User: The target is a Sel1 repeat family protein from Acidithiobacillus.

Target sequence: MDLSKNSSTYISTQTAALLAGKSVRTINNWLESGSISGKRVHAERGPGGLMWEIDLASMTAYIPMDMADACVQEIVRAEAGDADGMNNVGTYFYAANACKIAAVWFEAAAKKGHADAMEWLSICHLNGIGVEKNHALGIQWLGKAAALGHSVAKAKLRALGFEL

Starting binder: MTEKEKKAEKELDELLTEFFKEHGIDIPIASRTRLTLVMAEGVLTADELREAKKHLLVDIPDDIIDELAEKVHEWREKQ

Co-folded model of the target and the binder:
Amino acid sequence: MDLSKNSSTYISTQTAALLAGKSVRTINNWLESGSISGKRVHAERGPGGLMWEIDLASMTAYIPMDMADACVQEIVRAEAGDADGMNNVGTYFYAANACKIAAVWFEAAAKKGHADAMEWLSICHLNGIGVEKNHALGIQWLGKAAALGHSVAKAKLRALGFEL
Amino acid sequence: MTEKEKKAEKELDELLTEFFKEHGIDIPIASRTRLTLVMAEGVLTADELREAKKHLLVDIPDDIIDELAEKVHEWREKQ
């Protein structure tokens, strides 16, 4: 029995867009058409948007991976701004071969200083996975991860002939 | 990624899948994917792999990690 169905998971339009690999405009269109479900909370008007809370379960058909409860937990962490959650969501997309979306999630985590995500981004850029291949940028991300003490990144740089 | 690298990654992912099944470990796909990529690079010692497991979503005993490293080493020597 899935105990998670005793409560709904709600996410922002920004998170929904990242999960679906779509624009916020597309998410808003889906809400308007009833293709996904949400609730309005304290709508604040200013440049940048609507205050929707989207029922995650209502949009599973638009998310290019199968979401287990463990993945949902990482999405909730990412929604709260947790860089570990952002990185882990990226790994679920990578495993599902949704590599463009995975790279976006890794970049979000890396911009928050997440060393493991920086190492993932190095893989993406060095190999052209989800992004255009860029060896220099890949090495730059690998160096940033190693500077933060990331053991795998340090080992990879050592194998390339760097003295760490 | 080259076709050779894609093939090696797939083979290693299958090896890890069977390894964890044999040991009765229900490894999350994200953790298996991480291990596949780390081990596909072939640059880590067993000690370094033990340190790298801190990046996994599941706690795997050190002796199981050591056994995996040996199995991956054997696979790599046949590549």

All structures and binding outcomes here are computed, not measured.

The first trial changes the binder's Ala30 to Gly, Arg34 to Ile and Glu51 to Lys. What happens?

Reply: Ala30 rests on the target's Thr91, and Glu51 grazes its Ser151. Arg34 forms salt bridges with the target's Asp116 and Glu119, lies against Trp120 and hydrogen-bonds to His150. The variant is predicted to bind more weakly and has no reliable placement. Losing the salt bridges may contribute, as may glycine's tendency to loosen helices.

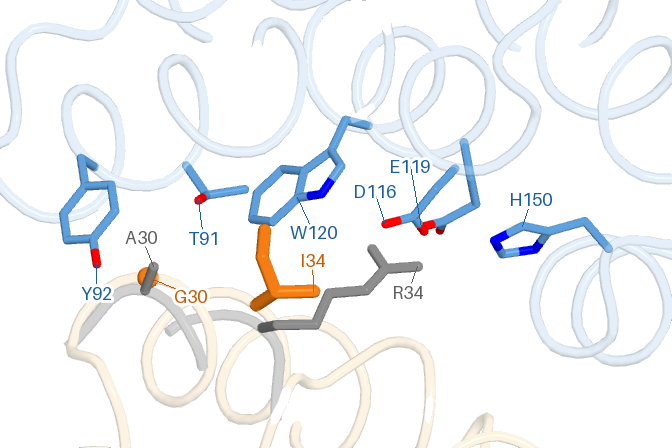
Arg34 to Ile and Ala30 to Gly, overlaid on the earlier pose near target Thr91, Asp116, Glu119 and Trp120, with old side chains gray, new ones orange and target residues blue. The close-ups each come from a single predicted structure, whose polar contacts are dashed; a bond that most other predictions lack is treated as absent in the text.

User: What about Val43 to Leu with Leu44 to Pro?

Reply: In this binder loop, Val43 contacts the target's Lys156 and Ala159, while Leu44 brushes Val152 and Ala155. The pair is expected to hurt binding. No convincing complex emerges, perhaps because proline restricts the loop's shape.

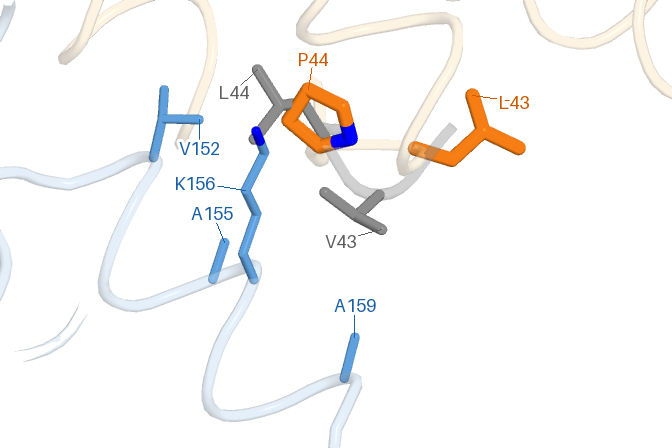
Val43 to Leu and Leu44 to Pro, near target Val152, Ala155, Lys156 and Ala159.

User: And Leu56 to Ile with Leu57 to Asn?

Reply: Leu56, in the binder's third helix, has no consistent target contact, and Leu57 leans on the target's Asn88. This variant ranks far higher and becomes the best design so far. Ile56 lightly touches the target's Asp116, His150 and Val152, and Asn57 only skims Asn88. Such faint contacts do not explain the gain.

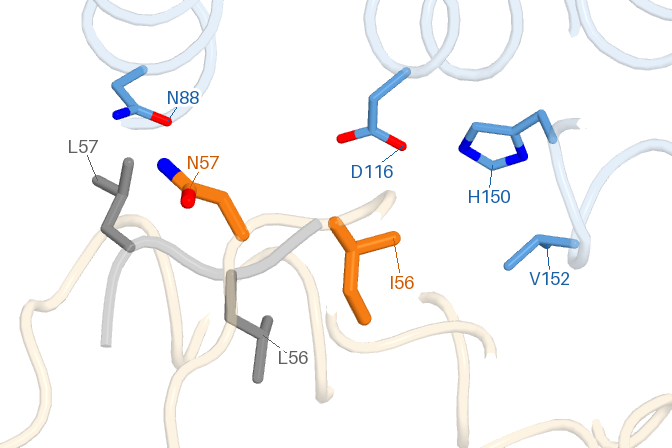
Leu57 to Asn and Leu56 to Ile, with the old binder overlaid on the new pose, near target Asn88, Asp116, His150 and Val152.

User: What does Thr33 to Ile do on its own?

Reply: Thr33, in the binder's second helix, sits against the target's Thr91, Tyr94 and Ala95. The substitution is predicted to improve binding and is kept. Ile33 retains Thr91 and Ala95, and the binder's Ala30 now reaches the target's Asn88. A more hydrophobic side chain may suit this patch in this design.

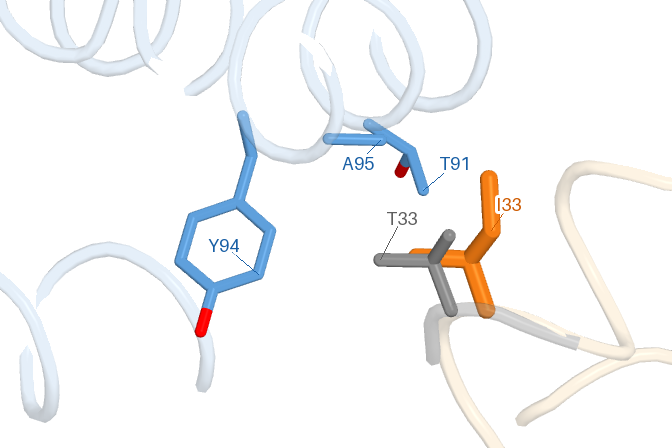
Thr33 to Ile, near target Thr91, Tyr94 and Ala95.

User: How do Ile29 to Leu, Leu37 to Val and Ala52 to Ser fare together?

Reply: Ile29 touches the target's Tyr92, Leu37 meets Trp120 and Ile123, and Ala52's backbone hydrogen-bonds to Ser151. The result is expected to be a much stronger binder, and all three carry forward. Leu29 keeps Tyr92, Val37 lies against Tyr94 and Trp120, and Ser52 grazes Ser151 and Val152. The shorter valine may seat the helix better against the aromatic rings, though no substitution can be credited alone.

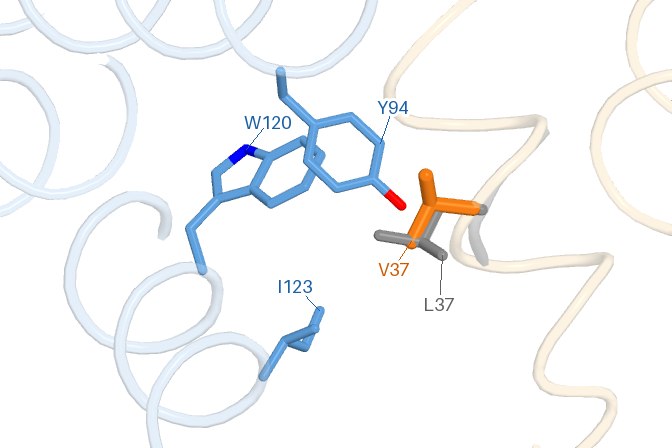
Leu37 to Val, near target Tyr94, Trp120 and Ile123.

User: What about Glu48 to Phe with Ile56 to Lys?

Reply: Glu48, in the binder's third helix, touches the target's Ala155 and forms a salt bridge with Arg158. Ile56 brushes Asp116 and Val152. Predicted binding is much weaker. Phe48 covers the target's Ser151, Val152 and Ala155, while Lys56 finds no stable partner. The added packing may not repay the lost salt bridge.

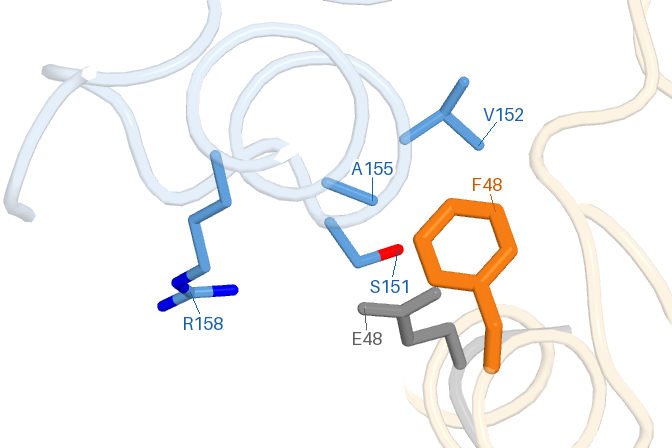
Glu48 to Phe, near target Ser151, Val152, Ala155 and Arg158.

User: And Glu41 to Tyr with Leu44 to Trp?

Reply: Glu41 pairs with the target's Lys156 and touches Ile123, though it lies near the like-charged Glu119. Leu44 rests on Val152 and Ala155. The pair is predicted to impair binding severely. Tyr41 contacts Ile123 and Asn127, Trp44 keeps only Val152, and the salt bridges to the target's Lys156 and Arg158 disappear. The large rings may displace this part of the binder.

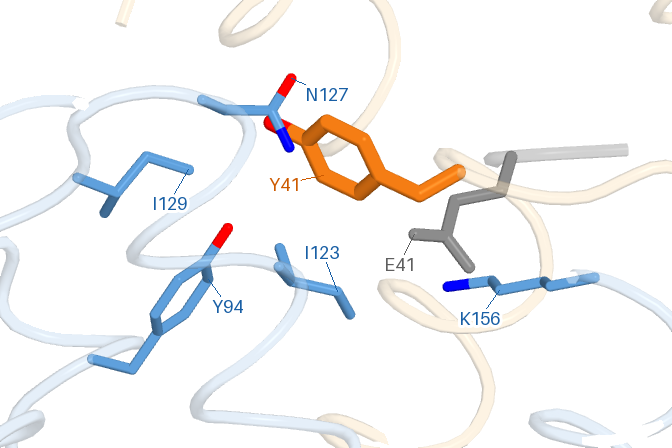
Goes from Glu41 to Tyr, near target Ile123, Asn127 and Lys156.

User: What if Arg34 and Leu44 both change to Met?

Reply: Arg34 holds the target's Asp116, Glu119 and Trp120, and Leu44 covers Val152 and Ala155. This ranks far below the best design so far and has no dependable pose. Methionine is long like arginine but uncharged, so it probably cannot satisfy the acidic pair.

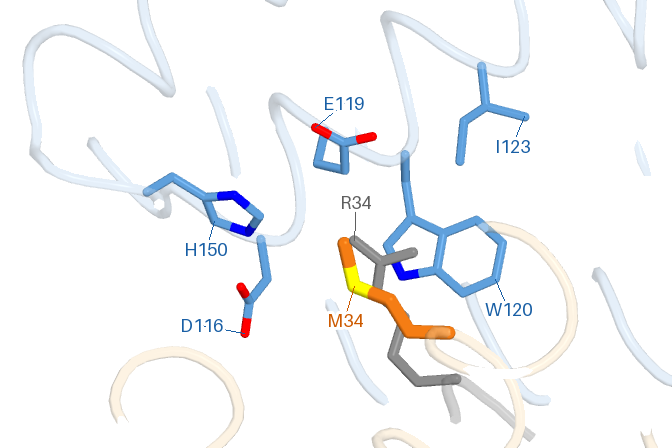
Arg34 to Met, near target Asp116, Glu119 and Trp120.

User: How about Arg34 to Leu with Val43 to Asp?

Reply: Arg34 has those same partners, and Val43 leans on the target's Lys156. The substitutions are expected to hurt considerably, and the binder's placement is uncertain. Aspartate could in principle pair with Lys156, but leucine leaves the target's acids without their positive partner, a plausible cost.

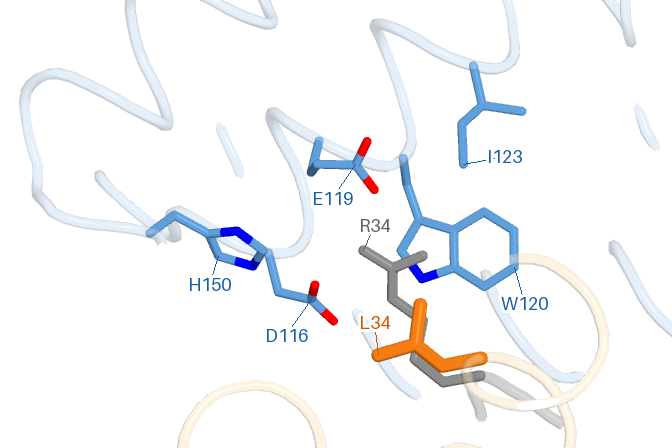
Arg34 to Leu, overlaid on the earlier pose near target Asp116, Glu119 and Trp120.

User: What comes of Val37 to Tyr with Glu48 to Val?

Reply: Val37 sits against the target's Tyr94 and Trp120, while Glu48 engages Ala155 and Arg158. The variant is expected to be a much weaker binder. Tyr37 touches the same rings, but the binder's Glu9 loses its hydrogen bond to Tyr94. Val48 contacts the target's Ser151 and Val152 instead of Arg158. Crowding and the missing salt bridge could both matter.

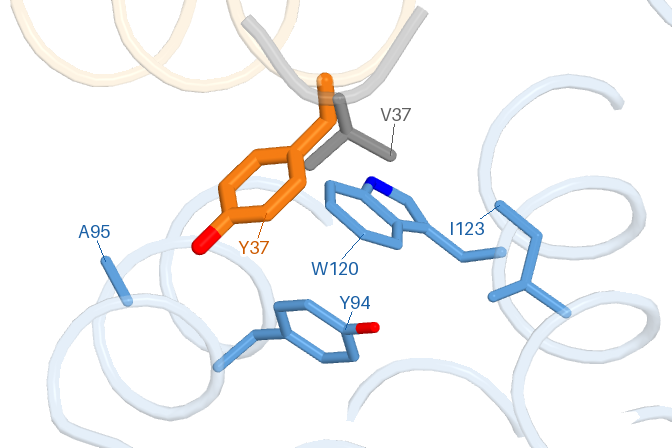
Val37 to Tyr, near target Tyr94, Trp120 and Ile123.

User: And Arg34 to Pro with Glu48 to Arg?

Reply: Arg34 pairs with the target's Asp116 and Glu119, and Glu48 with its Arg158. The design ranks far lower, with no credible pose. Proline probably disrupts the helix as well as removing the charge, and Arg48 would bring a positive charge toward Arg158.

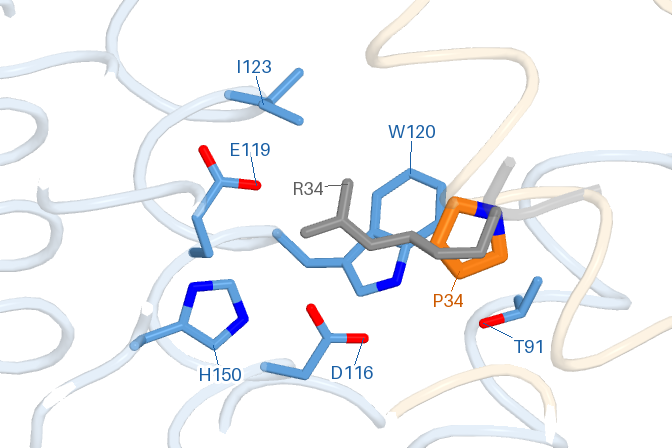
Arg34 to Pro, overlaid on the earlier pose near target Asp116, Glu119 and Trp120.

User: What about Met1 to Tyr with His55 to Tyr?

Reply: Met1 touches the target's Ile129. His55 lies against His150 and Ser151 and hydrogen-bonds to Gly149 and Ser151. Predicted binding is essentially unchanged, so neither substitution is kept. Tyr1 retains Ile129 and adds a hydrogen bond to the target's Tyr94, while Tyr55 keeps the bond to Gly149 but loses those to Ser151. Gains and losses may cancel.

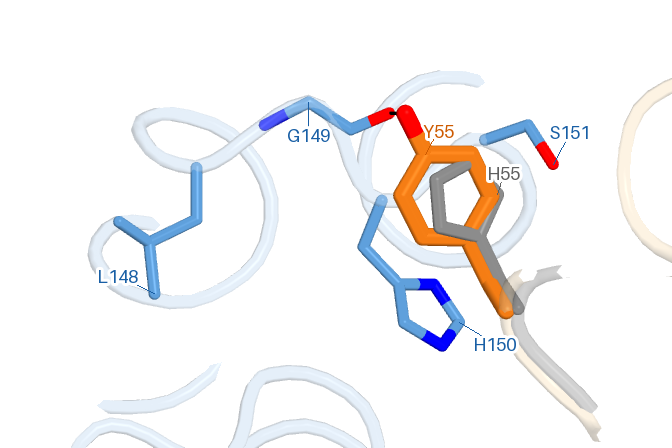
His55 to Tyr, near target Gly149, His150 and Ser151.

User: How do Ala30 to Gln, Glu48 to Asn and Glu51 to Thr fare?

Reply: Ala30 nestles against the target's Asn88, Thr91 and Tyr92, Glu48 engages Ala155 and Arg158, and Glu51 skims Ser151. The set is predicted to impair binding greatly. Gln30 keeps only Asn88, Asn48 merely brushes Ala155, and Thr51 still skims Ser151. Reduced packing and the lost salt bridge are likely causes.

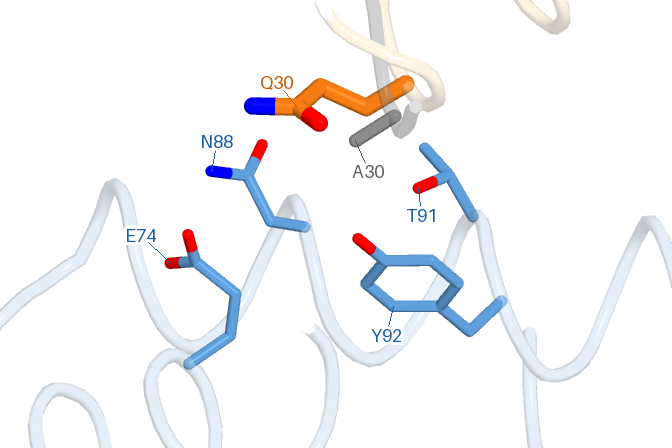
Ala30 to Gln, near target Asn88, Thr91 and Tyr92.

User: And Ile33 to Ala with Arg34 to Trp?

Reply: Ile33 contacts the target's Thr91, Tyr92 and Ala95, and Arg34 its Asp116, Glu119 and Trp120. This variant is predicted to bind far more weakly. Ala33 reaches only Tyr94. Trp34 hydrogen-bonds to Glu119 and lies against Trp120 and Val152, but a neutral ring seems a poor replacement for the salt bridges, and alanine may leave a gap.

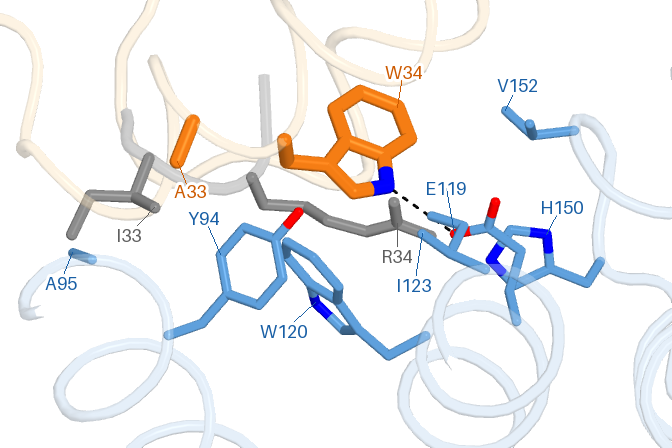
Arg34 to Trp and Ile33 to Ala, near target Tyr94, Ala95, Glu119, Trp120 and Val152.

User: What about Ala30 to His with Ile33 to Thr?

Reply: Ala30 touches the target's Asn88, Thr91 and Tyr92, and Ile33 its Thr91, Tyr92 and Ala95. The pair is expected to help, and both are kept. His30 preserves alanine's contacts and adds a hydrogen bond to Asn88, while Thr33 meets Thr91, Tyr94 and Ala95. Since isoleucine ranked above threonine earlier, histidine may supply the gain, or the smaller threonine may suit its new neighbors.

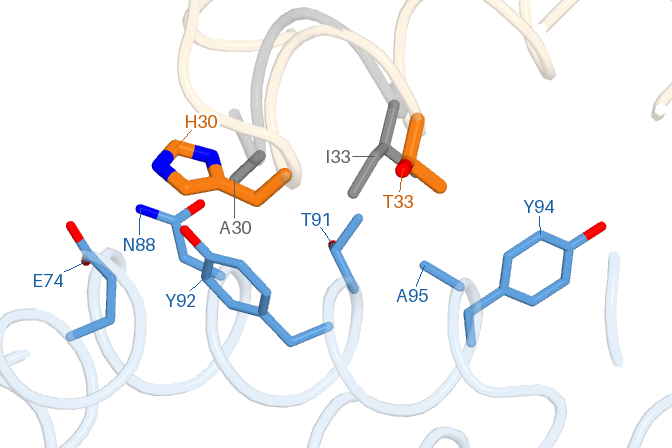
Ala30 to His and Ile33 to Thr, near target Asn88, Thr91, Tyr92, Tyr94 and Ala95.

User: Which design ranks highest overall, and what does this target want?

Reply: That last variant, which ranks far above the start and has a confidently predicted interface. It carries Leu29, His30, Val37, Ser52, Ile56 and Asn57.

Final binder: MTEKEKKAEKELDELLTEFFKEHGIDIPLHSRTRLTVVMAEGVLTADELRESKKHINVDIPDDIIDELAEKVHEWREKQ

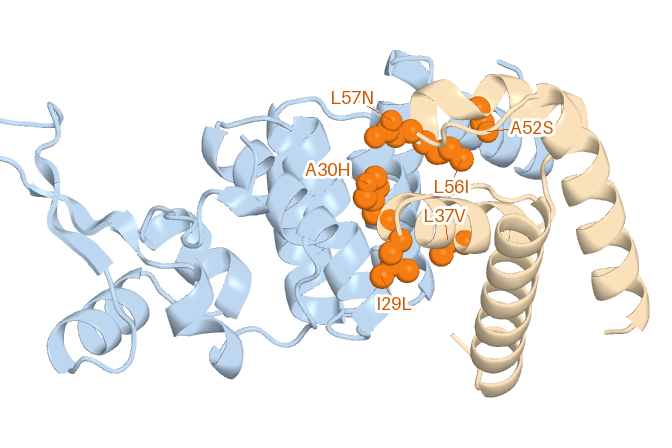
The final complex, with the target pale blue, the binder pale orange and side chains that differ from the start as orange spheres.

The predictions favor matched charges: binder Arg34 against the target's Asp116 and Glu119, Glu41 against Lys156, and Glu48 against Arg158. Every variant replacing one of these ranks lower, though always alongside other substitutions.

They also favor modestly sized side chains for packing: binder Leu29 on the target's Tyr92 and Ala95, Thr or Ile at 33 on Thr91 and Ala95, Val37 on Tyr94 and Trp120, and Leu44 on Val152 and Ala155. Polar contacts complete the modelled interface, with binder His30 bonding to the target's Asn88, Glu9 to Tyr94, and His55 to Gly149 and Ser151. Ile56 with Asn57 is favored for reasons the contacts leave unclear.

The predictions argue against removing those charges, putting large aromatic rings at binder positions 37, 41 or 44, and introducing proline at 34 or 44.